# Reading a Designed Interface: A Minibinder Against a Fungal Chromo Domain Protein

The target is a chromo domain-containing protein from the Fusarium sambucinum species complex, and the sequence shown may be one domain of it. Chromo domains are best known for reading methylated lysines on histone tails. The binder is a minibinder of 86 residues.

Target sequence: MANRNHTAYFYEPGQGPRPYMPFAGSNDSDVEIISHCINRTDCTVEMWVTWCNGSQTMLCSEYDVQTVKPNKVYEYWRNLGGRFSTTGLSMYHVFDIIDECRSKYHVRWTGYDEDEATWESKVKIKRICPRAVLDWRYCKRETVSTLTNVV

Starting binder sequence: MNFGYGDPDTPAGQLYNARMLLEHLRELAEEGGNKKKIIKYLKIVRKQLEQTKKSDDPDISEEAERLIKEVDELIAKLEKEVEESQ

Everything here is computed: structures are modelled, outcomes are judged from how those modelled interfaces rate, and nothing is measured in a laboratory.

## The site

The target offers strands with a greasy, aromatic character, including Ile34, Cys37, Trp48, Trp51, Met58 and Leu59. Among them lie polar places: Ser35, Ser55, Thr57 and the loop residues Tyr20, Asn53 and Gly54.

The starting binder meets this surface with three segments. In its N-terminal loop, Tyr5 packs on Met58 and Leu59, Pro8 on Pro22 and Trp51, and Asp9 hydrogen-bonds to Tyr20. In helix 1, Asn17, Met20, Leu21 and His24 face the strands. In helix 2, Lys40 pairs with Glu32, Tyr41 packs on Ile34, Ile44 packs on Gly54, and Lys47 and Gln48 hydrogen-bond around Asn53 and Thr57.

Each trial below changes the current lead, the best design so far.

## Trial 1: H24N

Binder His24, in helix 1, hydrogen-bonds to target Ser35 and packs on Cys37 and Trp48. The substitution puts asparagine there.

For a short report: what is the expected effect of H24N on binding?

Prediction: it is expected to diminish binding, so His24 stays. The model does not place Asn24 reliably, so its contacts cannot be read. A likely reason is that asparagine is smaller and lacks the aromatic ring that histidine lays against Trp48.

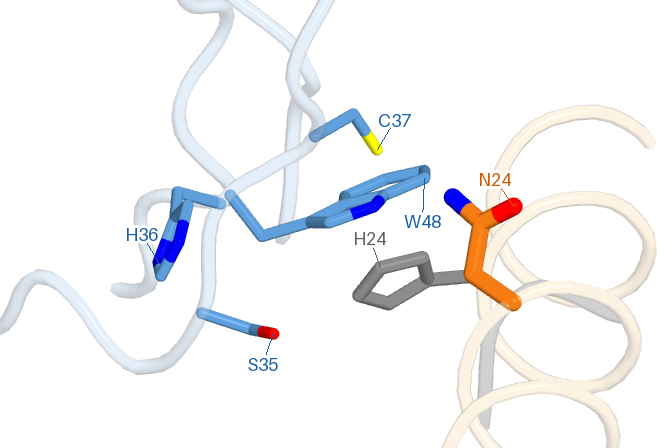
H24N near target Ser35, His36, Cys37 and Trp48, with the old side chain gray, the new one orange and the target's residues blue; the variant is laid onto the earlier design's pose. Only one of the repeated predictions is pictured each time, with dashes for its possible hydrogen bonds; the text goes by what most predictions agree on, which may be fewer bonds.

## Trial 2: M20E

Binder Met20, also in helix 1, packs on target Trp48. Glutamate replaces it.

Does M20E reduce binding to the target?

Prediction: no, it is predicted to increase it, and M20E joins the current lead. Glu20 still packs on Trp48, so the contacts do not explain the gain. They show only that a charged side chain can be accommodated beside this tryptophan.

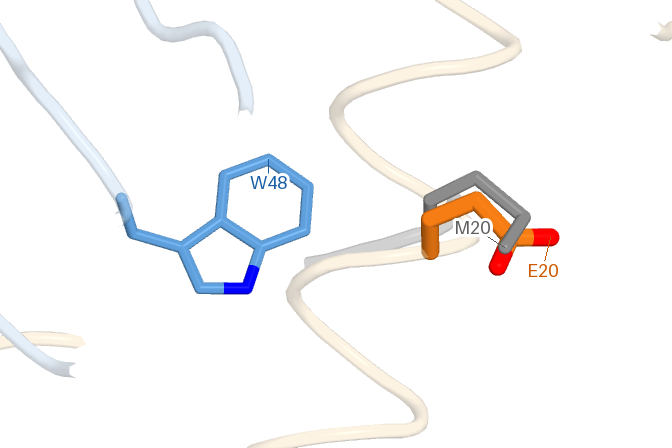
M20E beside target Trp48.

## Trial 3: Y5R with A12E

In the current lead, loop residue Tyr5 packs on target Met58. Ala12, in helix 1, has no steady target contact. Arginine and glutamate replace them together.

Does the pair Y5R and A12E weaken the interaction between binder and target?

Prediction: no, the interaction is expected to be essentially unaffected, and the lead is unchanged. Arg5 forms a salt bridge with target Glu46 and packs on Leu59, while Glu12 still finds no steady partner. The new charge pairing may simply offset the lost Met58 contact, though the trial cannot separate the two substitutions.

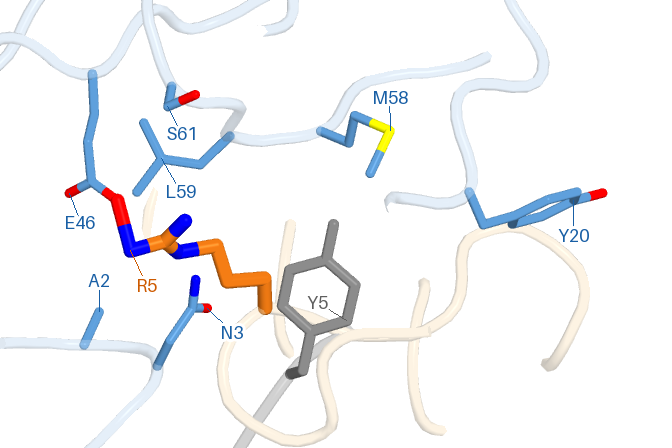
Y5R near target Ala2, Asn3, Tyr20, Glu46, Met58, Leu59 and Ser61.

## Trial 4: Y5N

The same loop position is changed alone: Tyr5, packed on target Met58, becomes asparagine.

True or false: Y5N strengthens binding to the target.

Prediction: false; binding is predicted to be essentially unchanged, and Tyr5 stays. Asn5 keeps contact with Met58 and adds a hydrogen bond to the backbone of Leu59. That bond plausibly compensates for the smaller, non-aromatic side chain.

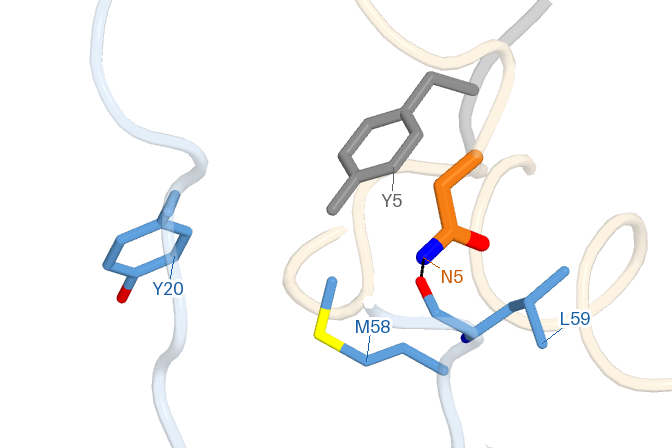
Y5N near target Tyr20, Met58 and Leu59.

## Trial 5: E20N with L28N

Glu20 packs on target Trp48. Leu28, further along helix 1, makes only slight contact with Ser35. Both become asparagine.

In brief, what effect should E20N with L28N have on binding?

Prediction: it is expected to diminish binding greatly, and neither substitution is kept. The model gives no dependable placement for either asparagine. Without readable contacts or a single-substitution comparison, the reason stays open.

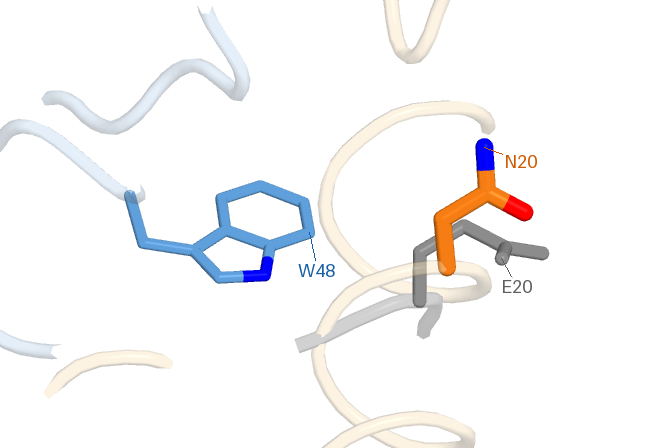
E20N beside target Trp48.

## Trial 6: Q51K

Binder Gln51, in helix 2, lies at the margin of the interface, just reaching target Ser55. Lysine replaces it.

Does Q51K reduce binding to the target?

Prediction: no, binding is predicted to hold at about the same level, so the lead keeps Gln51. Lys51 makes a similarly faint contact, now with Gln56. A side chain that touches so little probably has little to gain or lose.

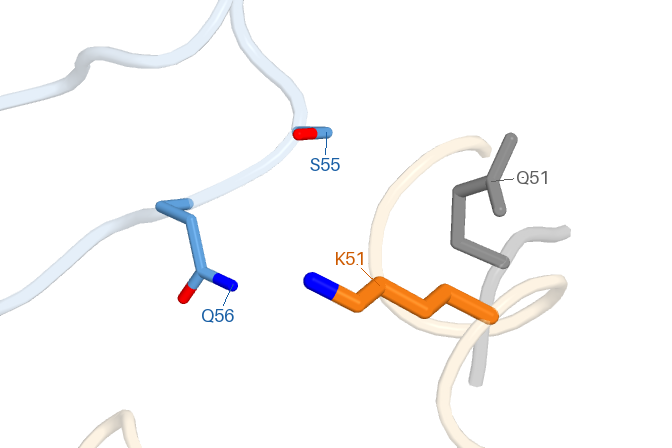
Q51K near target Ser55 and Gln56.

## Trial 7: Q51K with T52V

Lysine is tried again at position 51, where Gln51 grazes target Ser55. This time its helix 2 neighbor Thr52, which has no steady target contact, becomes valine as well.

Does the pair Q51K and T52V weaken the interaction?

Prediction: no, the interaction is predicted to tighten, and both substitutions enter the current lead. Lys51 still only grazes Ser55, and Val52 touches nothing on the target. Elsewhere, Asn17 now packs on Thr57, and Gln48 hydrogen-bonds to the backbone of Gly54 instead of to Thr57. The Lys40 salt bridge with Glu32 disappears. Because Q51K alone is roughly neutral, the gain seems to depend on valine at 52, but the contacts do not show how.

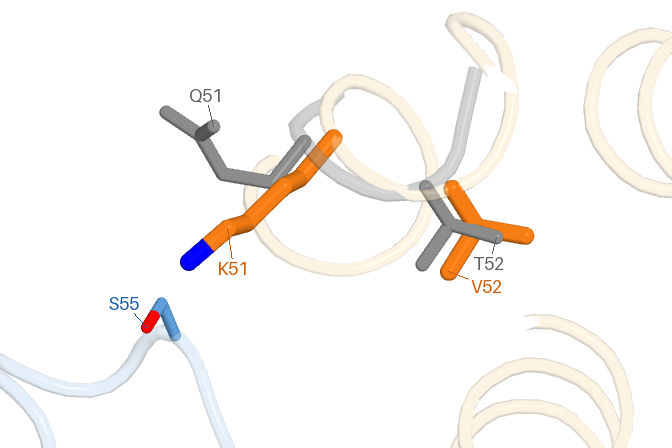
Q51K and T52V, with target Ser55.

## Trial 8: L21V

Binder Leu21, in helix 1, packs on target Ile34, Trp48 and Thr57. Valine is also greasy, but smaller.

True or false: L21V strengthens binding to the target.

Prediction: false; binding is predicted to get much weaker, and Leu21 stays. The modelled position of Val21 is too uncertain to read. The likely cause is size: valine has less surface to fill the space between these three residues.

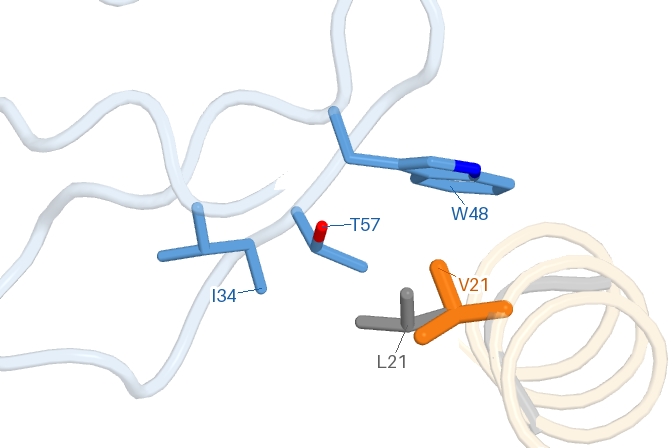
L21V near target Ile34, Trp48 and Thr57, laid onto the earlier design's pose.

## Trial 9: Q14W with H24Y

Gln14, in helix 1, brushes target Gln56. His24 hydrogen-bonds to Ser35 and packs on Cys37 and Trp48. Tryptophan and tyrosine replace them.

For a design review, what is the expected effect of Q14W with H24Y on binding?

Prediction: binding is expected to diminish greatly, so both original residues remain. Neither new side chain settles into a trustworthy position. Both are bulkier than what they replace, so crowding is plausible, but the trial cannot say which one matters more.

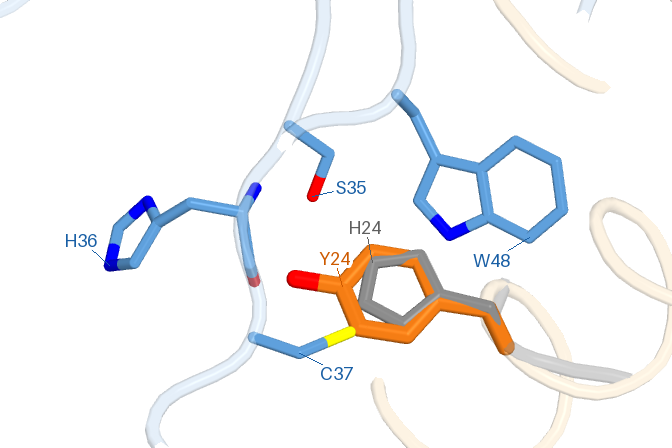
H24Y near target Ser35, His36, Cys37 and Trp48, laid onto the earlier design's pose.

## Trial 10: L21K

Leu21, packed on target Ile34, Trp48 and Thr57, now becomes lysine, which is long but charged.

Does L21K reduce binding to the target?

Prediction: yes, it is predicted to reduce it greatly, and Leu21 is retained. Lys21 has no clear modelled position. A positive charge is probably a poor match for the greasy surface of Ile34 and Trp48.

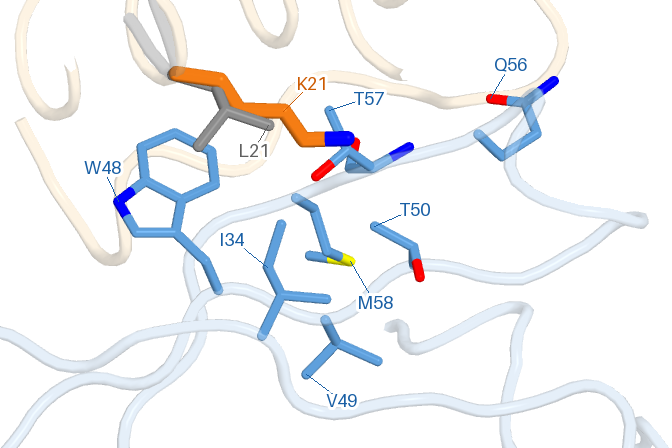
L21K near target Ile34, Trp48, Val49, Thr50, Gln56, Thr57 and Met58, laid onto the earlier design's pose.

## Trial 11: Y41M

Binder Tyr41, in helix 2, packs on target Ile34. Methionine replaces the aromatic ring with a flexible, greasy chain.

Does Y41M weaken the interaction between the binder and the target?

Prediction: no, the interaction is predicted to tighten, and Met41 joins the current lead. It packs on the same Ile34. Methionine's flexibility may suit this aliphatic neighbor better, although the contact itself looks the same.

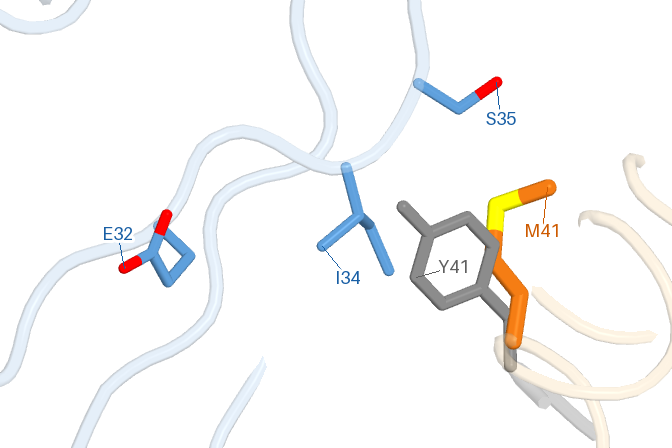
Y41M near target Glu32, Ile34 and Ser35.

## Trial 12: Y5R

Arginine returns to loop position 5, this time without a change at Ala12. Tyr5 packs on target Met58 in the current lead.

True or false: Y5R strengthens binding to the target.

Prediction: true, binding is predicted to improve, and Arg5 is carried forward. It forms a salt bridge with Glu46 and packs on Leu59. Opposite charges offer a likely reason. Yet the same contacts bring no clear gain in trial 3, where A12E is present and the lead is an earlier one, so the benefit may depend on context.

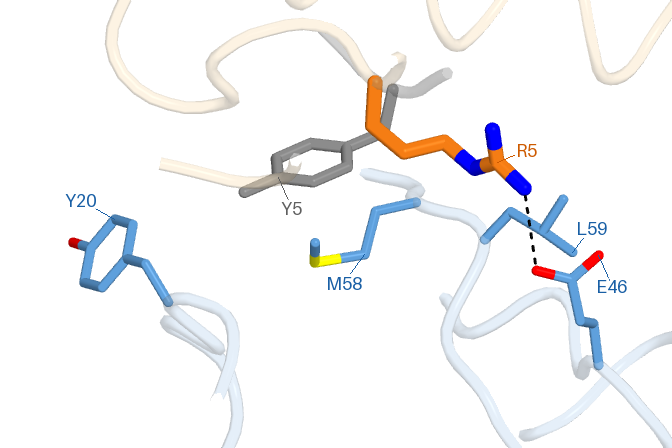
Y5R near target Tyr20, Glu46, Met58 and Leu59.

## Trial 13: K35P

Binder Lys35 sits near the start of helix 2 and has no steady target contact. Proline replaces it.

Stated briefly, what is the expected effect of K35P on binding?

Prediction: it is expected to have no real effect, and the lead keeps Lys35. Pro35 does not touch the target either. Proline is also usually better tolerated near the start of a helix than in its middle.

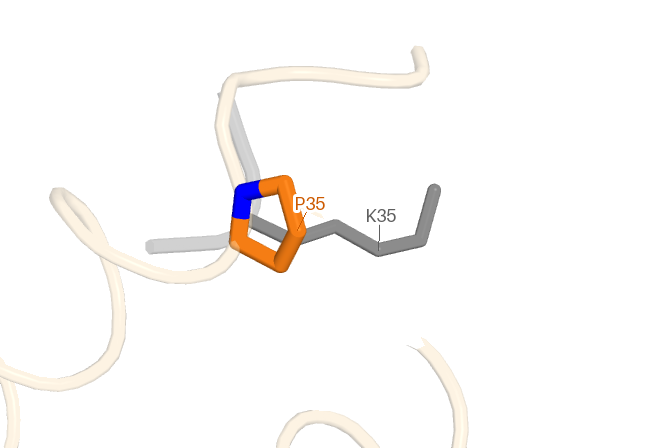
K35P, with no target residue close enough to be drawn.

## Trial 14: Q48H

Binder Gln48, in helix 2, hydrogen-bonds to the backbone of target Gly54 and packs on Ser55 and Thr57. Histidine replaces it.

Does Q48H reduce binding to the target?

Prediction: yes, it is predicted to reduce it greatly, and Gln48 stays. His48 is far from idle: it hydrogen-bonds to the backbone of Ser55 and packs on Ser55, Gln56 and Thr57. However, Gln14 loses its packing on Gln56, and Asn17 loses its packing on Thr57. The rigid ring probably fits less well here than glutamine's flexible chain.

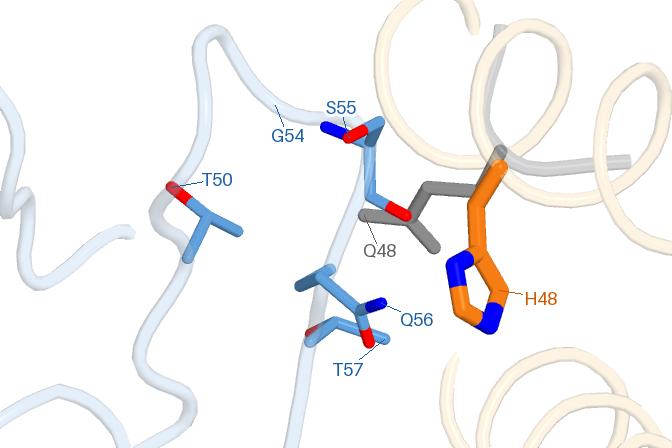
Q48H near target Thr50, Gly54, Ser55, Gln56 and Thr57.

## Trial 15: R5Y with Q48N

Arg5 holds a salt bridge with target Glu46 and packs on Leu59. Gln48 hydrogen-bonds to the backbone of Gly54 and packs on Ser55 and Thr57. Tyrosine and asparagine replace them.

Does the pair R5Y and Q48N weaken the interaction?

Prediction: yes, it is predicted to weaken the interaction greatly, and the lead is unchanged. Tyr5 returns to Met58 without the salt bridge. Asn48 hydrogen-bonds to the backbone of Ser55 and packs only there. Gln14 also loses Gln56, and Leu21 loses Ile34. Lost charge pairing and asparagine's shorter reach may both contribute, in unknown shares.

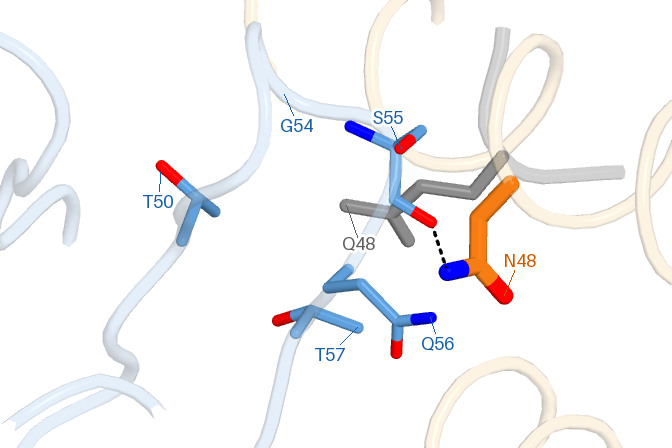
Q48N near target Thr50, Gly54, Ser55, Gln56 and Thr57.

## Trial 16: R5F

Arg5, paired with target Glu46 and packed on Leu59, becomes phenylalanine.

True or false: R5F strengthens binding to the target.

Prediction: false; binding is predicted to get weaker, and Arg5 remains. Phe5 still packs on Leu59, but an uncharged ring cannot form a salt bridge with Glu46, which is the likely cost.

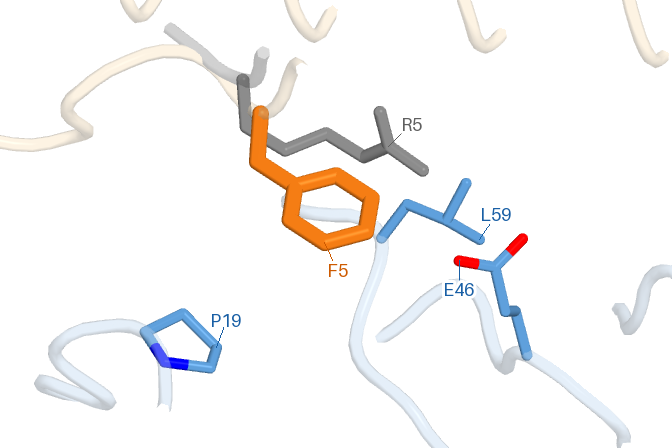
R5F near target Pro19, Glu46 and Leu59.

## Trial 17: R5K with E20G

Arg5 makes the same two contacts, with target Glu46 and Leu59, and Glu20 packs on Trp48. Lysine and glycine replace them.

In a sentence, what should R5K with E20G do to binding?

Prediction: it is expected to enhance binding, and both substitutions enter the current lead. Lys5 keeps the salt bridge with Glu46 but not the packing on Leu59, while Gly20 hardly reaches Trp48. Nearby, binder Gly4 gains a backbone-to-backbone hydrogen bond with Leu59. Keeping the positive charge probably helps, but the gain cannot be divided between the two substitutions.

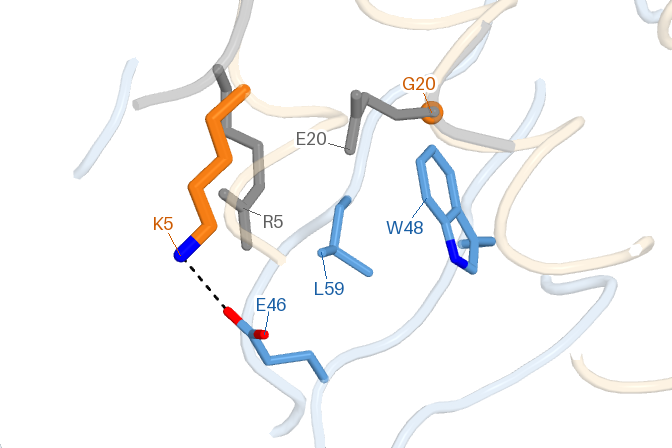
R5K and E20G near target Glu46, Trp48 and Leu59.

## Trial 18: M41Q with Q48E

In helix 2, Met41 packs on target Ile34, while Gln48 hydrogen-bonds to the backbone of Gly54 and packs on Ser55 and Thr57. Glutamine and glutamate replace them.

Does M41Q with Q48E reduce binding to the target?

Prediction: yes, it is predicted to reduce it greatly, so Met41 and Gln48 stay. Neither replacement is modelled clearly enough to read. One puts a polar group near Ile34 and the other adds a negative charge; either could hurt, and the trial does not tell them apart.

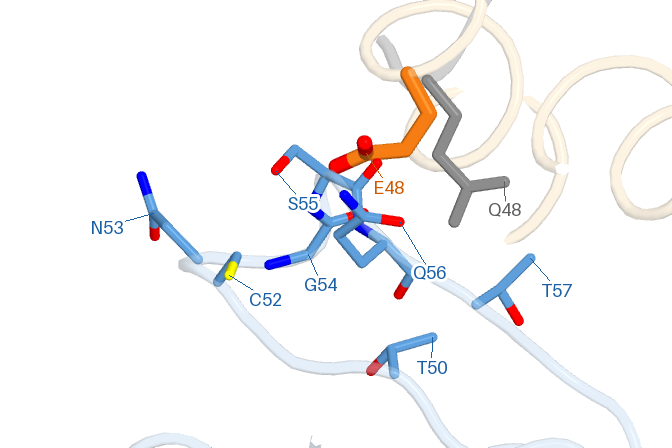
Q48E near target Thr50, Cys52, Asn53, Gly54, Ser55, Gln56 and Thr57, laid onto the earlier design's pose.

## Trial 19: P8K with L21F

Loop residue Pro8 packs on target Tyr20, Pro22 and Trp51, and its backbone hydrogen-bonds to Gln56. Leu21 packs on Ile34, Trp48 and Thr57. Lysine and phenylalanine replace them.

Does the pair P8K and L21F weaken the interaction between binder and target?

Prediction: yes, it is predicted to weaken the interaction greatly, and neither substitution is kept. Both new side chains lack a dependable position. Lysine gives up proline's compact, greasy surface, and phenylalanine may be too bulky for leucine's place, but their effects remain entangled.

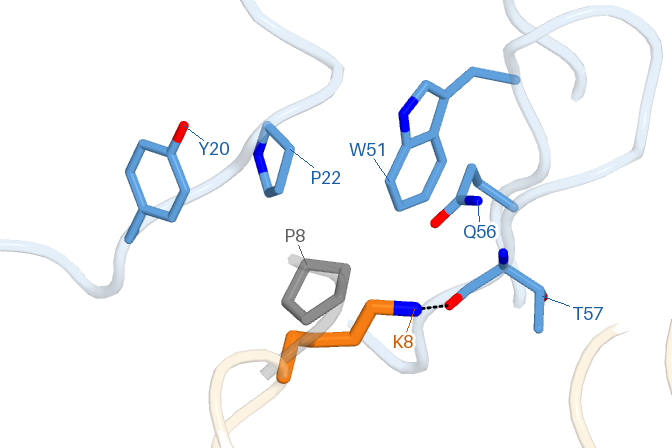
P8K near target Tyr20, Pro22, Trp51, Gln56 and Thr57.

## The final design

The best design is the lead from trial 17. It differs from the start by Y5K, M20G, Y41M, Q51K and T52V, and is predicted to bind far better than the starting binder.

Final binder sequence: MNFGKGDPDTPAGQLYNARGLLEHLRELAEEGGNKKKIIKMLKIVRKQLEKVKKSDDPDISEEAERLIKEVDELIAKLEKEVEESQ

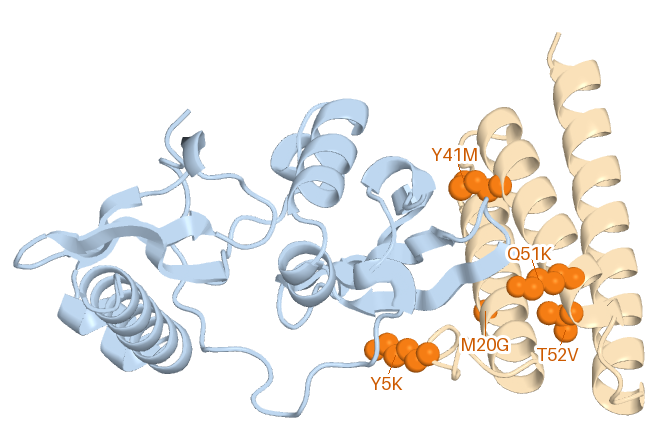
The whole final complex, with the target pale blue, the binder pale orange and the side chains that differ from the start as orange spheres.

## What this target wants from a binder

The predictions favor leucine at position 21, against Ile34, Trp48 and Thr57. Valine and lysine each fail there alone, and phenylalanine fails alongside P8K. Smaller, charged or bulkier side chains are therefore best avoided. At position 41, facing Ile34, they favor greasy methionine over tyrosine; glutamine is tested only together with Q48E.

Position 48 calls for glutamine, which reaches the backbone of Gly54 and packs on Ser55 and Thr57. Histidine alone is predicted to be much worse, while asparagine and glutamate appear only in losing pairs. At position 24, histidine suits Ser35 and Trp48: asparagine is predicted to be worse, and tyrosine fails in company with Q14W.

Position 5 favors a positive charge near Glu46. Phenylalanine is predicted to be worse than arginine, but the benefit of arginine over tyrosine varies with context, and lysine is tested only with E20G. Pro8 looks well matched to Tyr20, Pro22 and Trp51, though its one replacement is paired with L21F. Asn17 and Lys47 hydrogen-bond to the backbones of Thr57 and Asn53; they are never varied, so keeping them is prudent rather than proven.

Position 20 is more permissive. Glutamate is predicted to improve on methionine, and glycine is accepted alongside R5K, so strong packing on Trp48 from this position seems unnecessary. Finally, T52V shows that a residue without target contact can still matter in the predictions, even when the contacts offer no explanation.